The target is a DUF4332 domain-containing protein from Cyanobacteriota.

Target sequence: MRSLNPIQPMNASKSGSVRPLKPSNWPIAQLPGVSSQDQNLLETCGITTTRELLRRGKTSEQRQAIATELGIHLQYVNKWVAMAELASVPTVGCEYCGLLLHAGIASIAQLADLPIHRLHQQLLRVQVANLQRRDLCPSVDEVTRWIQQARTLVRG

Starting nanobody, numbered sequentially along the chain: QVKLEESGGGSVQAGGSLRLSCAASGHTFSNAIMGWFRQVPGKEREGVARINVRYDITWYADSVRDRFTISQDNAKNTVYLQMNSLKLEDTAIYYCTLSRGTLLGLEDDDDVWGQGTQVTVSS

A model of the two together, with the target as the first chain:
């Protein structure tokens, strides 16, 4: 699935020339590790998109409230909110938010602060150690776009 | 500059508990990865537990998982390491760290380090 065309975000722009960078918004079902049961639970709370999840899980108290309401461990909600924030970087999206979390990146601010080469080397280590699939490691160019977009979103 | 002030170390019998504290002062706390490394004299330092303070995403070394809990008080720029069911092999100098790298228990050249706190577990 890693080589398939990415699913488009709900707020993709089609206008021409220069556009302000906007955070992407995704159906919650596209986040990695959100089971059908988890998706159904979130929907009963009115959470169907990554933007809604971010709004509803902004503070630690809010994330605890979601976890309590759904009867699940807080760590799942924290990870989902972190992935939703990472996925809001358009070139990261739902395709790469899980990889970044697995590599120890949990926020846009953290992503924006990393040197491009350091992040690429960390991703290579994760892909080699866990998957033995060096060909699936994102390129330096892709990591560059992630970090540049993260830096822009942190300012805006 | 960021400074880290550690407290809570000491001696305890095996099976006991200790709580380490680390208060950060100086620059921005809200985007930090904070956590603990430990070192047995004559051995390499190893990561123990880390937390991303924005979302409370945690990482634990396998040797301490389910026994140690890292947590934070964002209002005080302080992280805590609750160490339960302590074992003889947990004896080490524990160093608080602040990092702008990753959650994984790997050192980064830019990390800020506390002075170290001795934890001694006796039988």
């Amino acid at each position: 699935m890693r080589s398939l065309n990415p699913i488009q975000p709900m707020n993709a722009s089609k206008s021409g020339s220069v556009r302000p960078l906007k955070p992407s918004n995704w159906p919650i079902a596209q986040l990695p590790g959100v089971s059908s049961q988890d998706q159904n639970l979130l929907e009963t709370c009115g959470i169907t998109t990554t933007r809604e999840l971010l709004r509803r899980g902004k503070t630690s108290e809010q994330r605890q409230a979601i976890a309590t309401e759904l009867g699940i461990h807080l760590q799942y909600v924290n990870k989902w909110v972190a992935m939703a924030e990472l996925a809001s970087v358009p070139t990261v999206g739902c395709e790469y938010c899980g990889l970044l979390l697995h590599a120890g990146i949990a926020s846009i601010a953290q992503l924006a602060d990393l040197p491009i080469h350091r992040l690429h080397q960390q991703l290579l280590r994760v892909q080699v150690a866990n998957l033995q699939r060096r060909d699936l490691c994102p390129s330096v160019d892709e990591v560059t776009r992630w970090i540049q977009q993260a830096r822009t979103l942190v300012r805006g | 500059q960021v400074k880290l002030e550690e407290s809570g170390g000491g001696s305890v019998q095996a099976g006991g508990s200790l709580r380490l504290s680390c208060a950060a002062s100086g620059h921005t706390f809200s985007n930090a990865i904070m956590g603990w490394f430990r070192q047995v004299p004559g051995k390499e330092r190893e990561g123990v537990a880390r937390i991303n303070v924005r979302y409370d995403i945690t990482w634990y070394a396998d040797s301490v998982r389910d026994r140690f809990t890292i947590s934070q008080d964002n209002a005080k720029n302080t992280v805590y390491l609750q160490m339960n069911s302590l074992k003889l092999e947990d004896t080490a100098i524990y160093y608080c760290t602040l990092s702008r790298g990753t959650l994984l228990g790997l050192e980064d050249d830019d990390d800020v380090w506390g002075q170290g706190t001795q934890v001694t577990v006796s039988s």

Every structure and binding effect here is computed rather than measured.

In the starting binder, our first working design, CDR2 residue Ile57 rests against the target's Asn78 and Lys79. Can I order I57Y without worrying about losing binding?

Prediction: No, binding likely drops sharply. The variant finds no reliable pose, perhaps because tyrosine is too bulky for this spot on the helix.

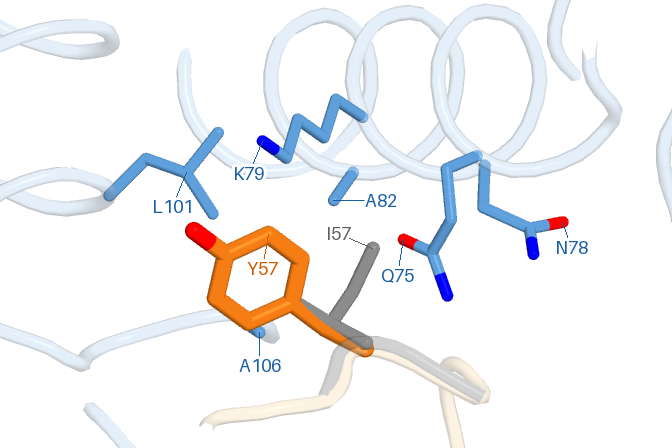
I57Y overlaid on the earlier pose near target Asn78 and Lys79, with the old side chain gray, the new one orange and target residues blue. Throughout, dashed lines are the polar contacts of just the one model drawn; only those that persist from model to model count as bonds in the text.

The binder's Ile33, in CDR1, only grazes target Gln110. Is binding lower or higher after I33F?

Prediction: Much lower, with no dependable pose. So light a contact does not explain the loss, though the ring may crowd neighboring loops.

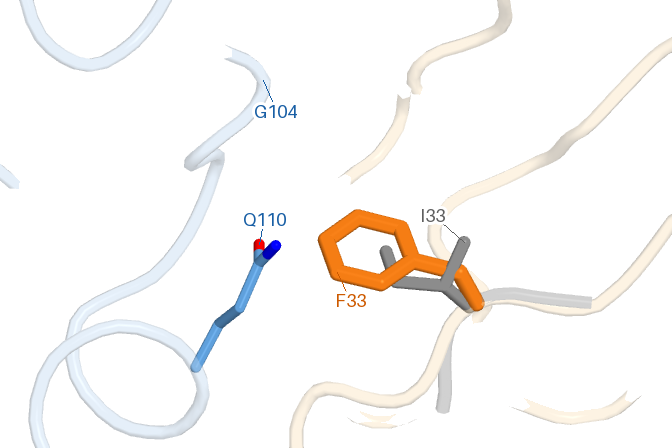
I33F overlaid on the earlier pose, beside target Gly104 and Gln110.

Binder Tyr55, in CDR2, lies against target Arg63, Val81, Ala82 and Glu85. It hydrogen-bonds to Glu85 and, through its backbone, to Asn78. True or false: with Y55L, the binder no longer binds as well as the working design.

Prediction: True, it binds far less well, and its placement becomes uncertain. Leucine probably cannot replace a ring that both fills the site and carries a hydrogen-bonding hydroxyl.

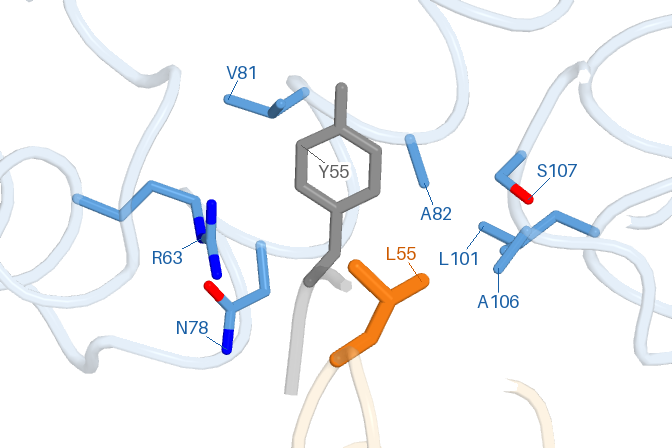
Y55L among target Arg63, Val81 and Ala82.

Binder Asp56, in CDR2, makes a backbone hydrogen bond to target Gln75. I need a binder at least as good as the working design. Does D56S clear that bar?

Prediction: No, it falls short, and no convincing pose emerges. Serine keeps the backbone, so the missing negative charge near target Arg63 may be the cause.

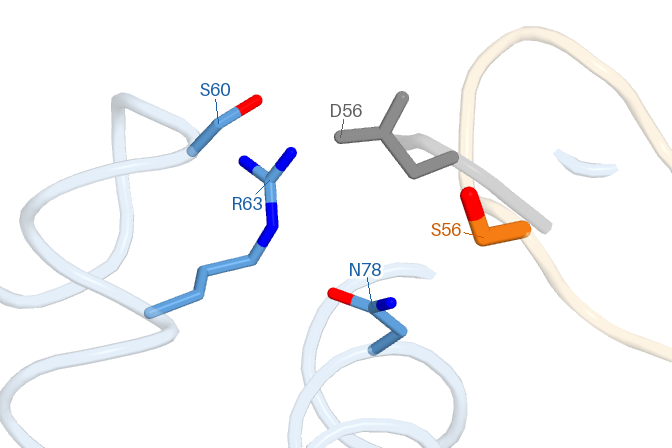
D56S near target Ser60, Arg63 and Asn78.

Binder Asp56 has that backbone bond to target Gln75, while Leu106, in CDR3, leans on target Arg125. Can I order D56E and L106Y together without risking binding?

Prediction: Yes, binding should improve greatly, and this becomes the working design. Glu56 hydrogen-bonds to target Ser60, and Tyr106 lies against target Gln122 and Arg125. A longer acid and a broader side chain may both help, but this trial cannot separate them.

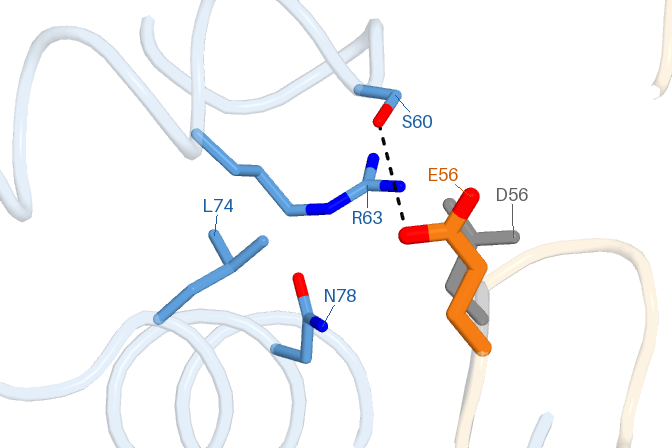
D56E near target Ser60, Arg63 and Asn78.

Binder Asn52, in CDR2, touches target Ala106 and hydrogen-bonds to Gln110. Does N52I lower or raise binding?

Prediction: It raises it, and the swap is kept. Ile52 nestles against target Gly104 and Ala106, a small-residue patch that plausibly favors a nonpolar partner. Binder Ile33 now meets target Gly104, Arg54 meets Ser107, and the Glu56 backbone bonds to Asn78. The gain comes even though binder Asn31 leaves target Ala109, and Gly101 and Leu103 lose backbone bonds to Gln110 and Gly104, respectively.

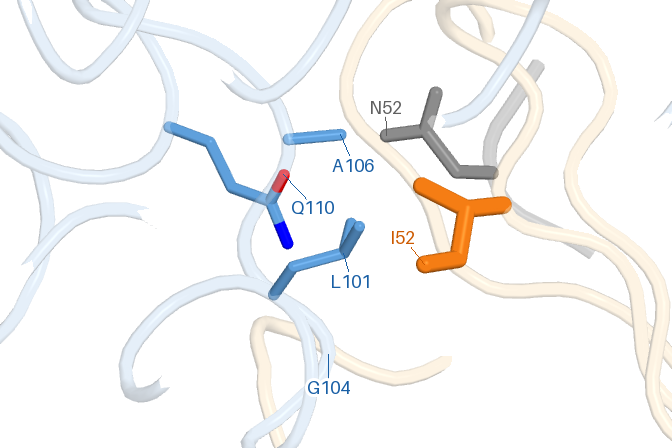
N52I beside target Gly104, Ala106 and Gln110.

Binder Leu103, in CDR3, now sits against target Arg125 and Val126. True or false: L103Q binds less well than the working design.

Prediction: False; it binds better, and joins the working design. Gln103 forms a backbone-to-backbone hydrogen bond with target Ala103 and also bonds to Asn130. Its amide seems to use a polar partner that leucine could not.

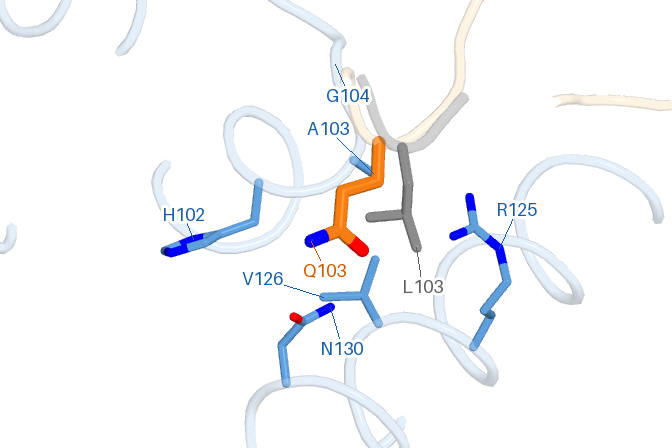
L103Q near target Ala103, Arg125, Val126 and Asn130.

Binder Thr102, in CDR3, pairs its backbone with that of target Ala103 and hydrogen-bonds to Gln122. Does T102S at least equal the working design?

Prediction: Yes, it roughly matches it, though Thr102 stays. Serine keeps the backbone pairing and loses the Gln122 bond, suggesting that the latter adds little.

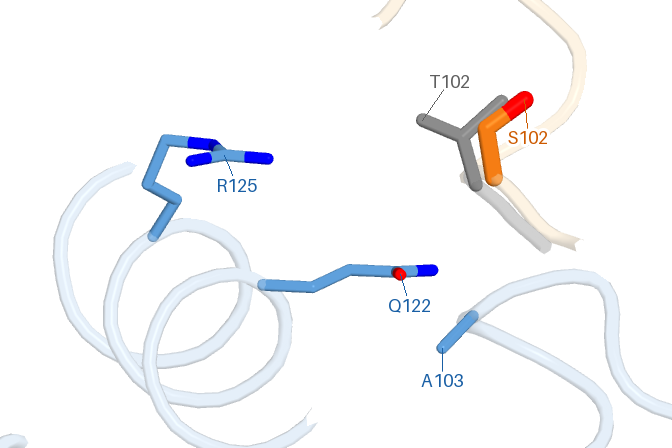
T102S near target Ala103 and Gln122.

Binder Ile57 still rests on target Asn78 and Lys79. Can I order I57T without fear of weaker binding?

Prediction: No, binding likely falls steeply, and no trustworthy pose is found. Threonine is smaller and more polar, and tyrosine was larger, so the site appears to want a medium-sized nonpolar group.

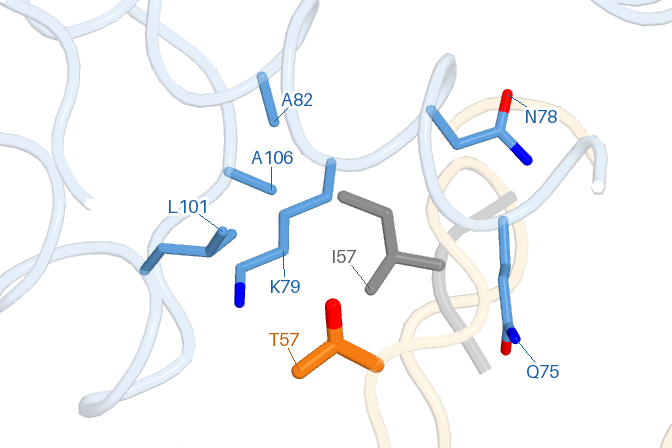
I57T beside target Asn78 and Lys79.

Binder Tyr55 retains its place by target Val81, Ala82 and Glu85. Glu56 now forms a salt bridge with target Arg63, a hydrogen bond to Ser60 and backbone bonds to Gln75 and Asn78. Is binding lower or higher after Y55E plus E56H?

Prediction: Far lower, with no settled pose. One swap puts an acid near target Glu85 and the other removes an acid from Arg63. Either could be responsible.

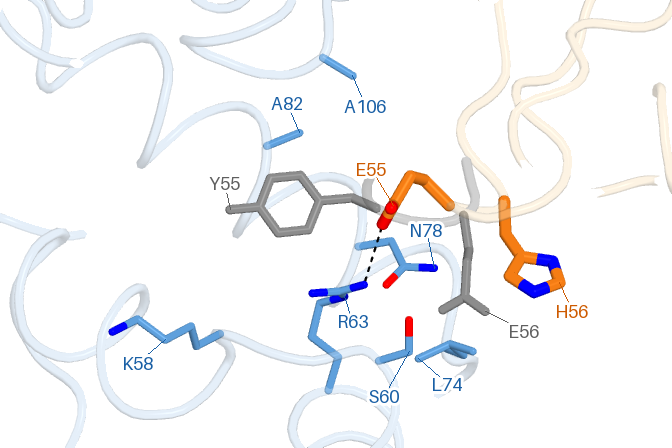
Y55E and E56H near target Ser60, Arg63, Asn78 and Ala82.

Binder Glu56 links to target Ser60, Arg63, Gln75 and Asn78. True or false: E56N alone weakens binding relative to the working design.

Prediction: True, by a wide margin. Asn56 keeps only the backbone bond to target Gln75, and binder Arg100 loses its bond to the backbone of target Asp113. As with serine, the loss of negative charge is a likely reason.

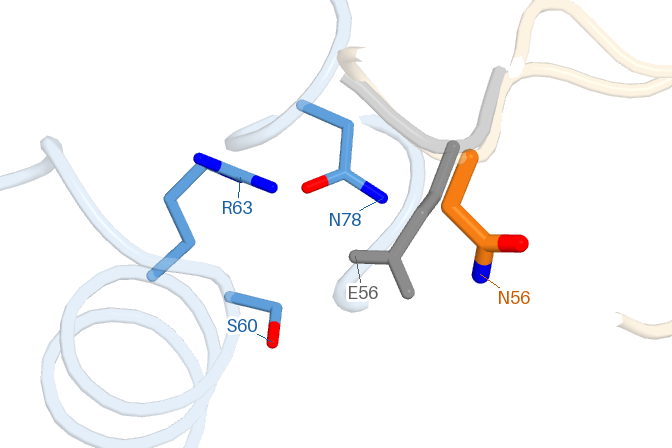
E56N near target Ser60, Arg63 and Asn78.

Binder Tyr55 covers target Val81 and Ala82 and bonds to Glu85. I need to do at least as well as the working design. Does Y55D clear that bar?

Prediction: No, it falls far short, without a credible pose. Aspartate probably leaves the nonpolar surface uncovered and may repel target Glu85.

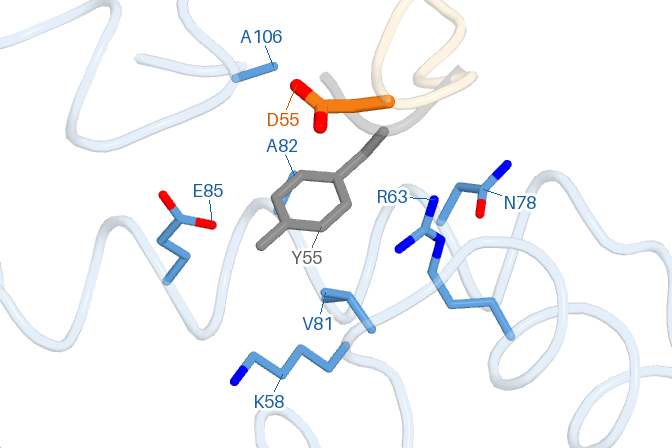
Y55D among target Arg63, Val81, Ala82 and Glu85.

Binder Asn31, in CDR1, is back against target Ala109 in the working design. Can I order N31A without losing binding?

Prediction: No, binding likely drops. Ala31 merely brushes target Gln110, and seems too short to keep the Ala109 contact.

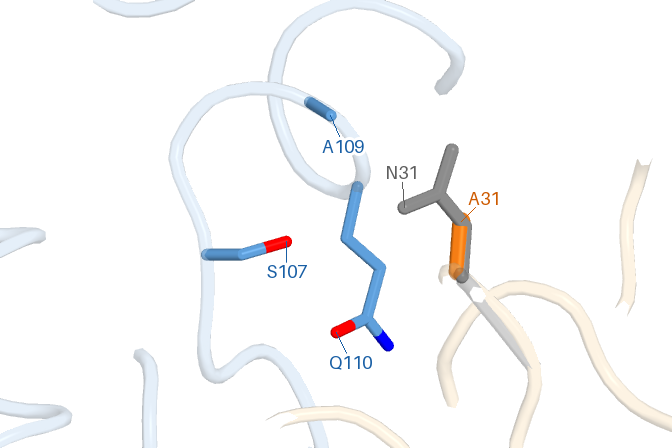
N31A near target Ala109 and Gln110.

Binder Asp108, in CDR3, hydrogen-bonds to target Gln122. Is binding lower or higher after D108K?

Prediction: Much lower, and the model cannot place the binder reliably. Lysine may be repelled by target Arg118, which formed a salt bridge with Asp108 in the starting design.

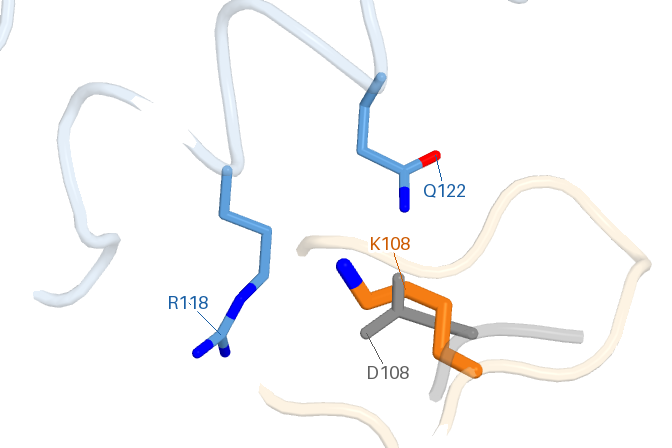
D108K overlaid on the earlier pose, near target Arg118 and Gln122.

Binder Tyr106 lies along target Arg125. True or false: with Y106M, the binder no longer holds the target as well as the working design.

Prediction: False; it binds about as well, and the working design keeps Tyr106. Met106 scarcely reaches target Arg125, but the backbone of binder Glu107 gains a hydrogen bond to it. The ring appears dispensable, hinting that Glu56 supplied much of the earlier joint gain.

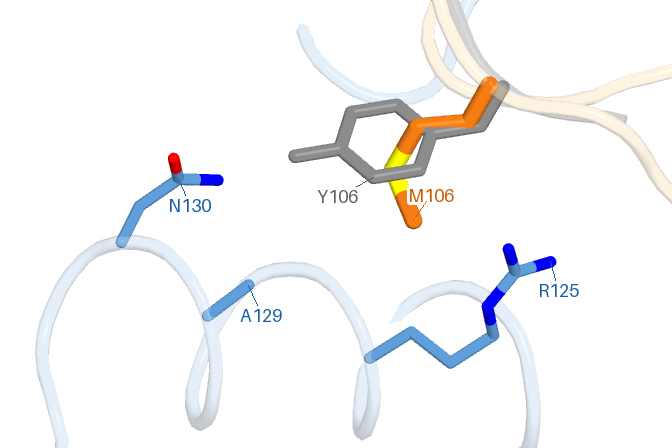
Y106M near target Arg125, Ala129 and Asn130.

Binder Arg54, in CDR2, forms a salt bridge with target Glu85 and touches Ser107. Does R54G measure up to the working design?

Prediction: No, it falls far below it, with no clear pose. Glycine gives up the charge pairing and may also loosen the loop that carries binder Tyr55.

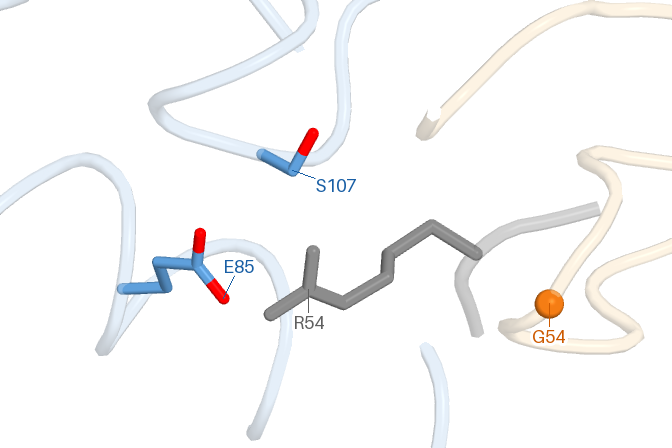
R54G overlaid on the earlier pose, near target Glu85 and Ser107.

Binder Tyr55 sets its ring against target Arg63, Val81 and Ala82 and hydrogen-bonds to Glu85. Can I order Y55F without worrying about binding?

Prediction: No, binding likely drops sharply, and the pose is no longer dependable. Only the hydroxyl is removed, which points to its bond with target Glu85 as important. None of the other replacements here offered that hydroxyl either.

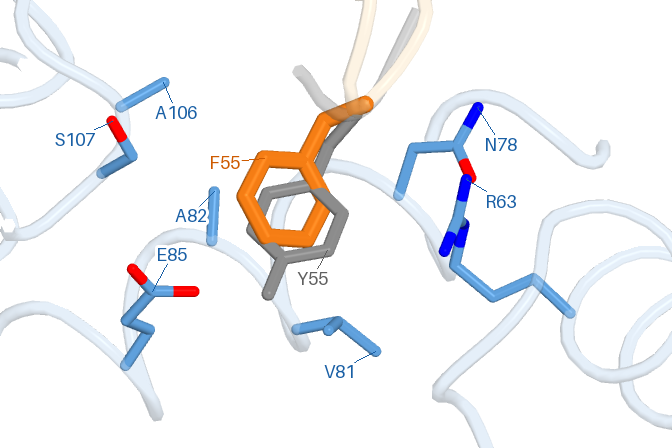
Y55F among target Arg63, Val81, Ala82 and Glu85.

Binder Arg100, in CDR3, forms a salt bridge with target Asp113 and bonds to that residue's backbone. Its own backbone bonds to target Gln110, and its charge sits close to the like charge of Arg118. Is binding lower or higher after R100Y?

Prediction: Far lower, with no reliable pose. Losing the grip on target Asp113 apparently outweighs any relief from repulsion by Arg118.

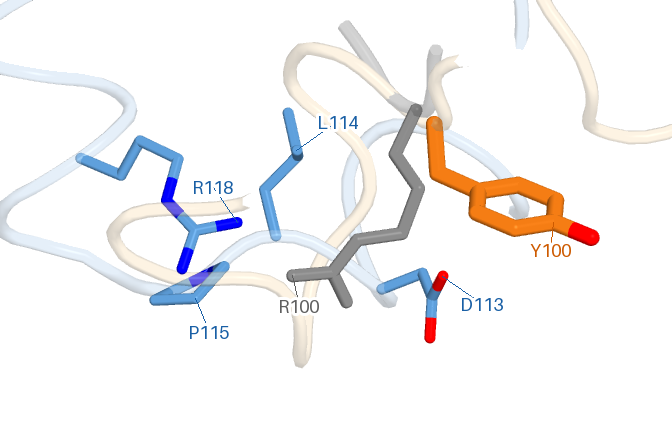
R100Y overlaid on the earlier pose, near target Asp113 and Arg118.

The best design overall carries N52I, D56E, L103Q and L106Y. It is predicted to bind far better than the starting nanobody, with a confidently modelled interface.

Final sequence: QVKLEESGGGSVQAGGSLRLSCAASGHTFSNAIMGWFRQVPGKEREGVARIIVRYEITWYADSVRDRFTISQDNAKNTVYLQMNSLKLEDTAIYYCTLSRGTQLGYEDDDDVWGQGTQVTVSS

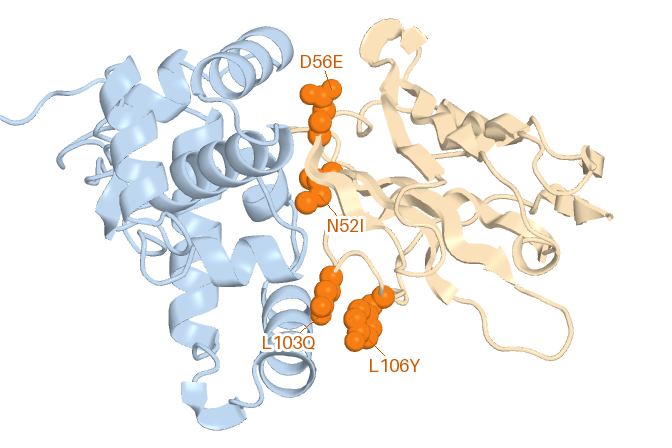
The final complex, with the target pale blue, the binder pale orange and the side chains that differ from the start as orange spheres.

So what does this target want from a binder? The predictions favor a closely fitted CDR2. Arg54 and the hydroxyl-bearing ring of Tyr55 address target Glu85, and an acid at 56, Glu in the best design, faces target Ser60 and Arg63. Medium-sized nonpolar side chains suit the flanks, with Ile52 on target Gly104 and Ala106, and Ile57 on Asn78 and Lys79.

In CDR3, they favor Arg100 opposite target Asp113, an amide at 103 for target Asn130, and acids at 108 and 110 near target Arg118, though 110 was never varied. Binder positions 102 and 106 look more forgiving, accepting serine and methionine, respectively.

The predictions argue against replacing binder Tyr55, even with phenylalanine, removing the charge at 54, 56 or 100, or reversing it at 108. They also disfavor aromatic rings at 33 or 57, a small polar residue at 57, and trimming Asn31 to alanine.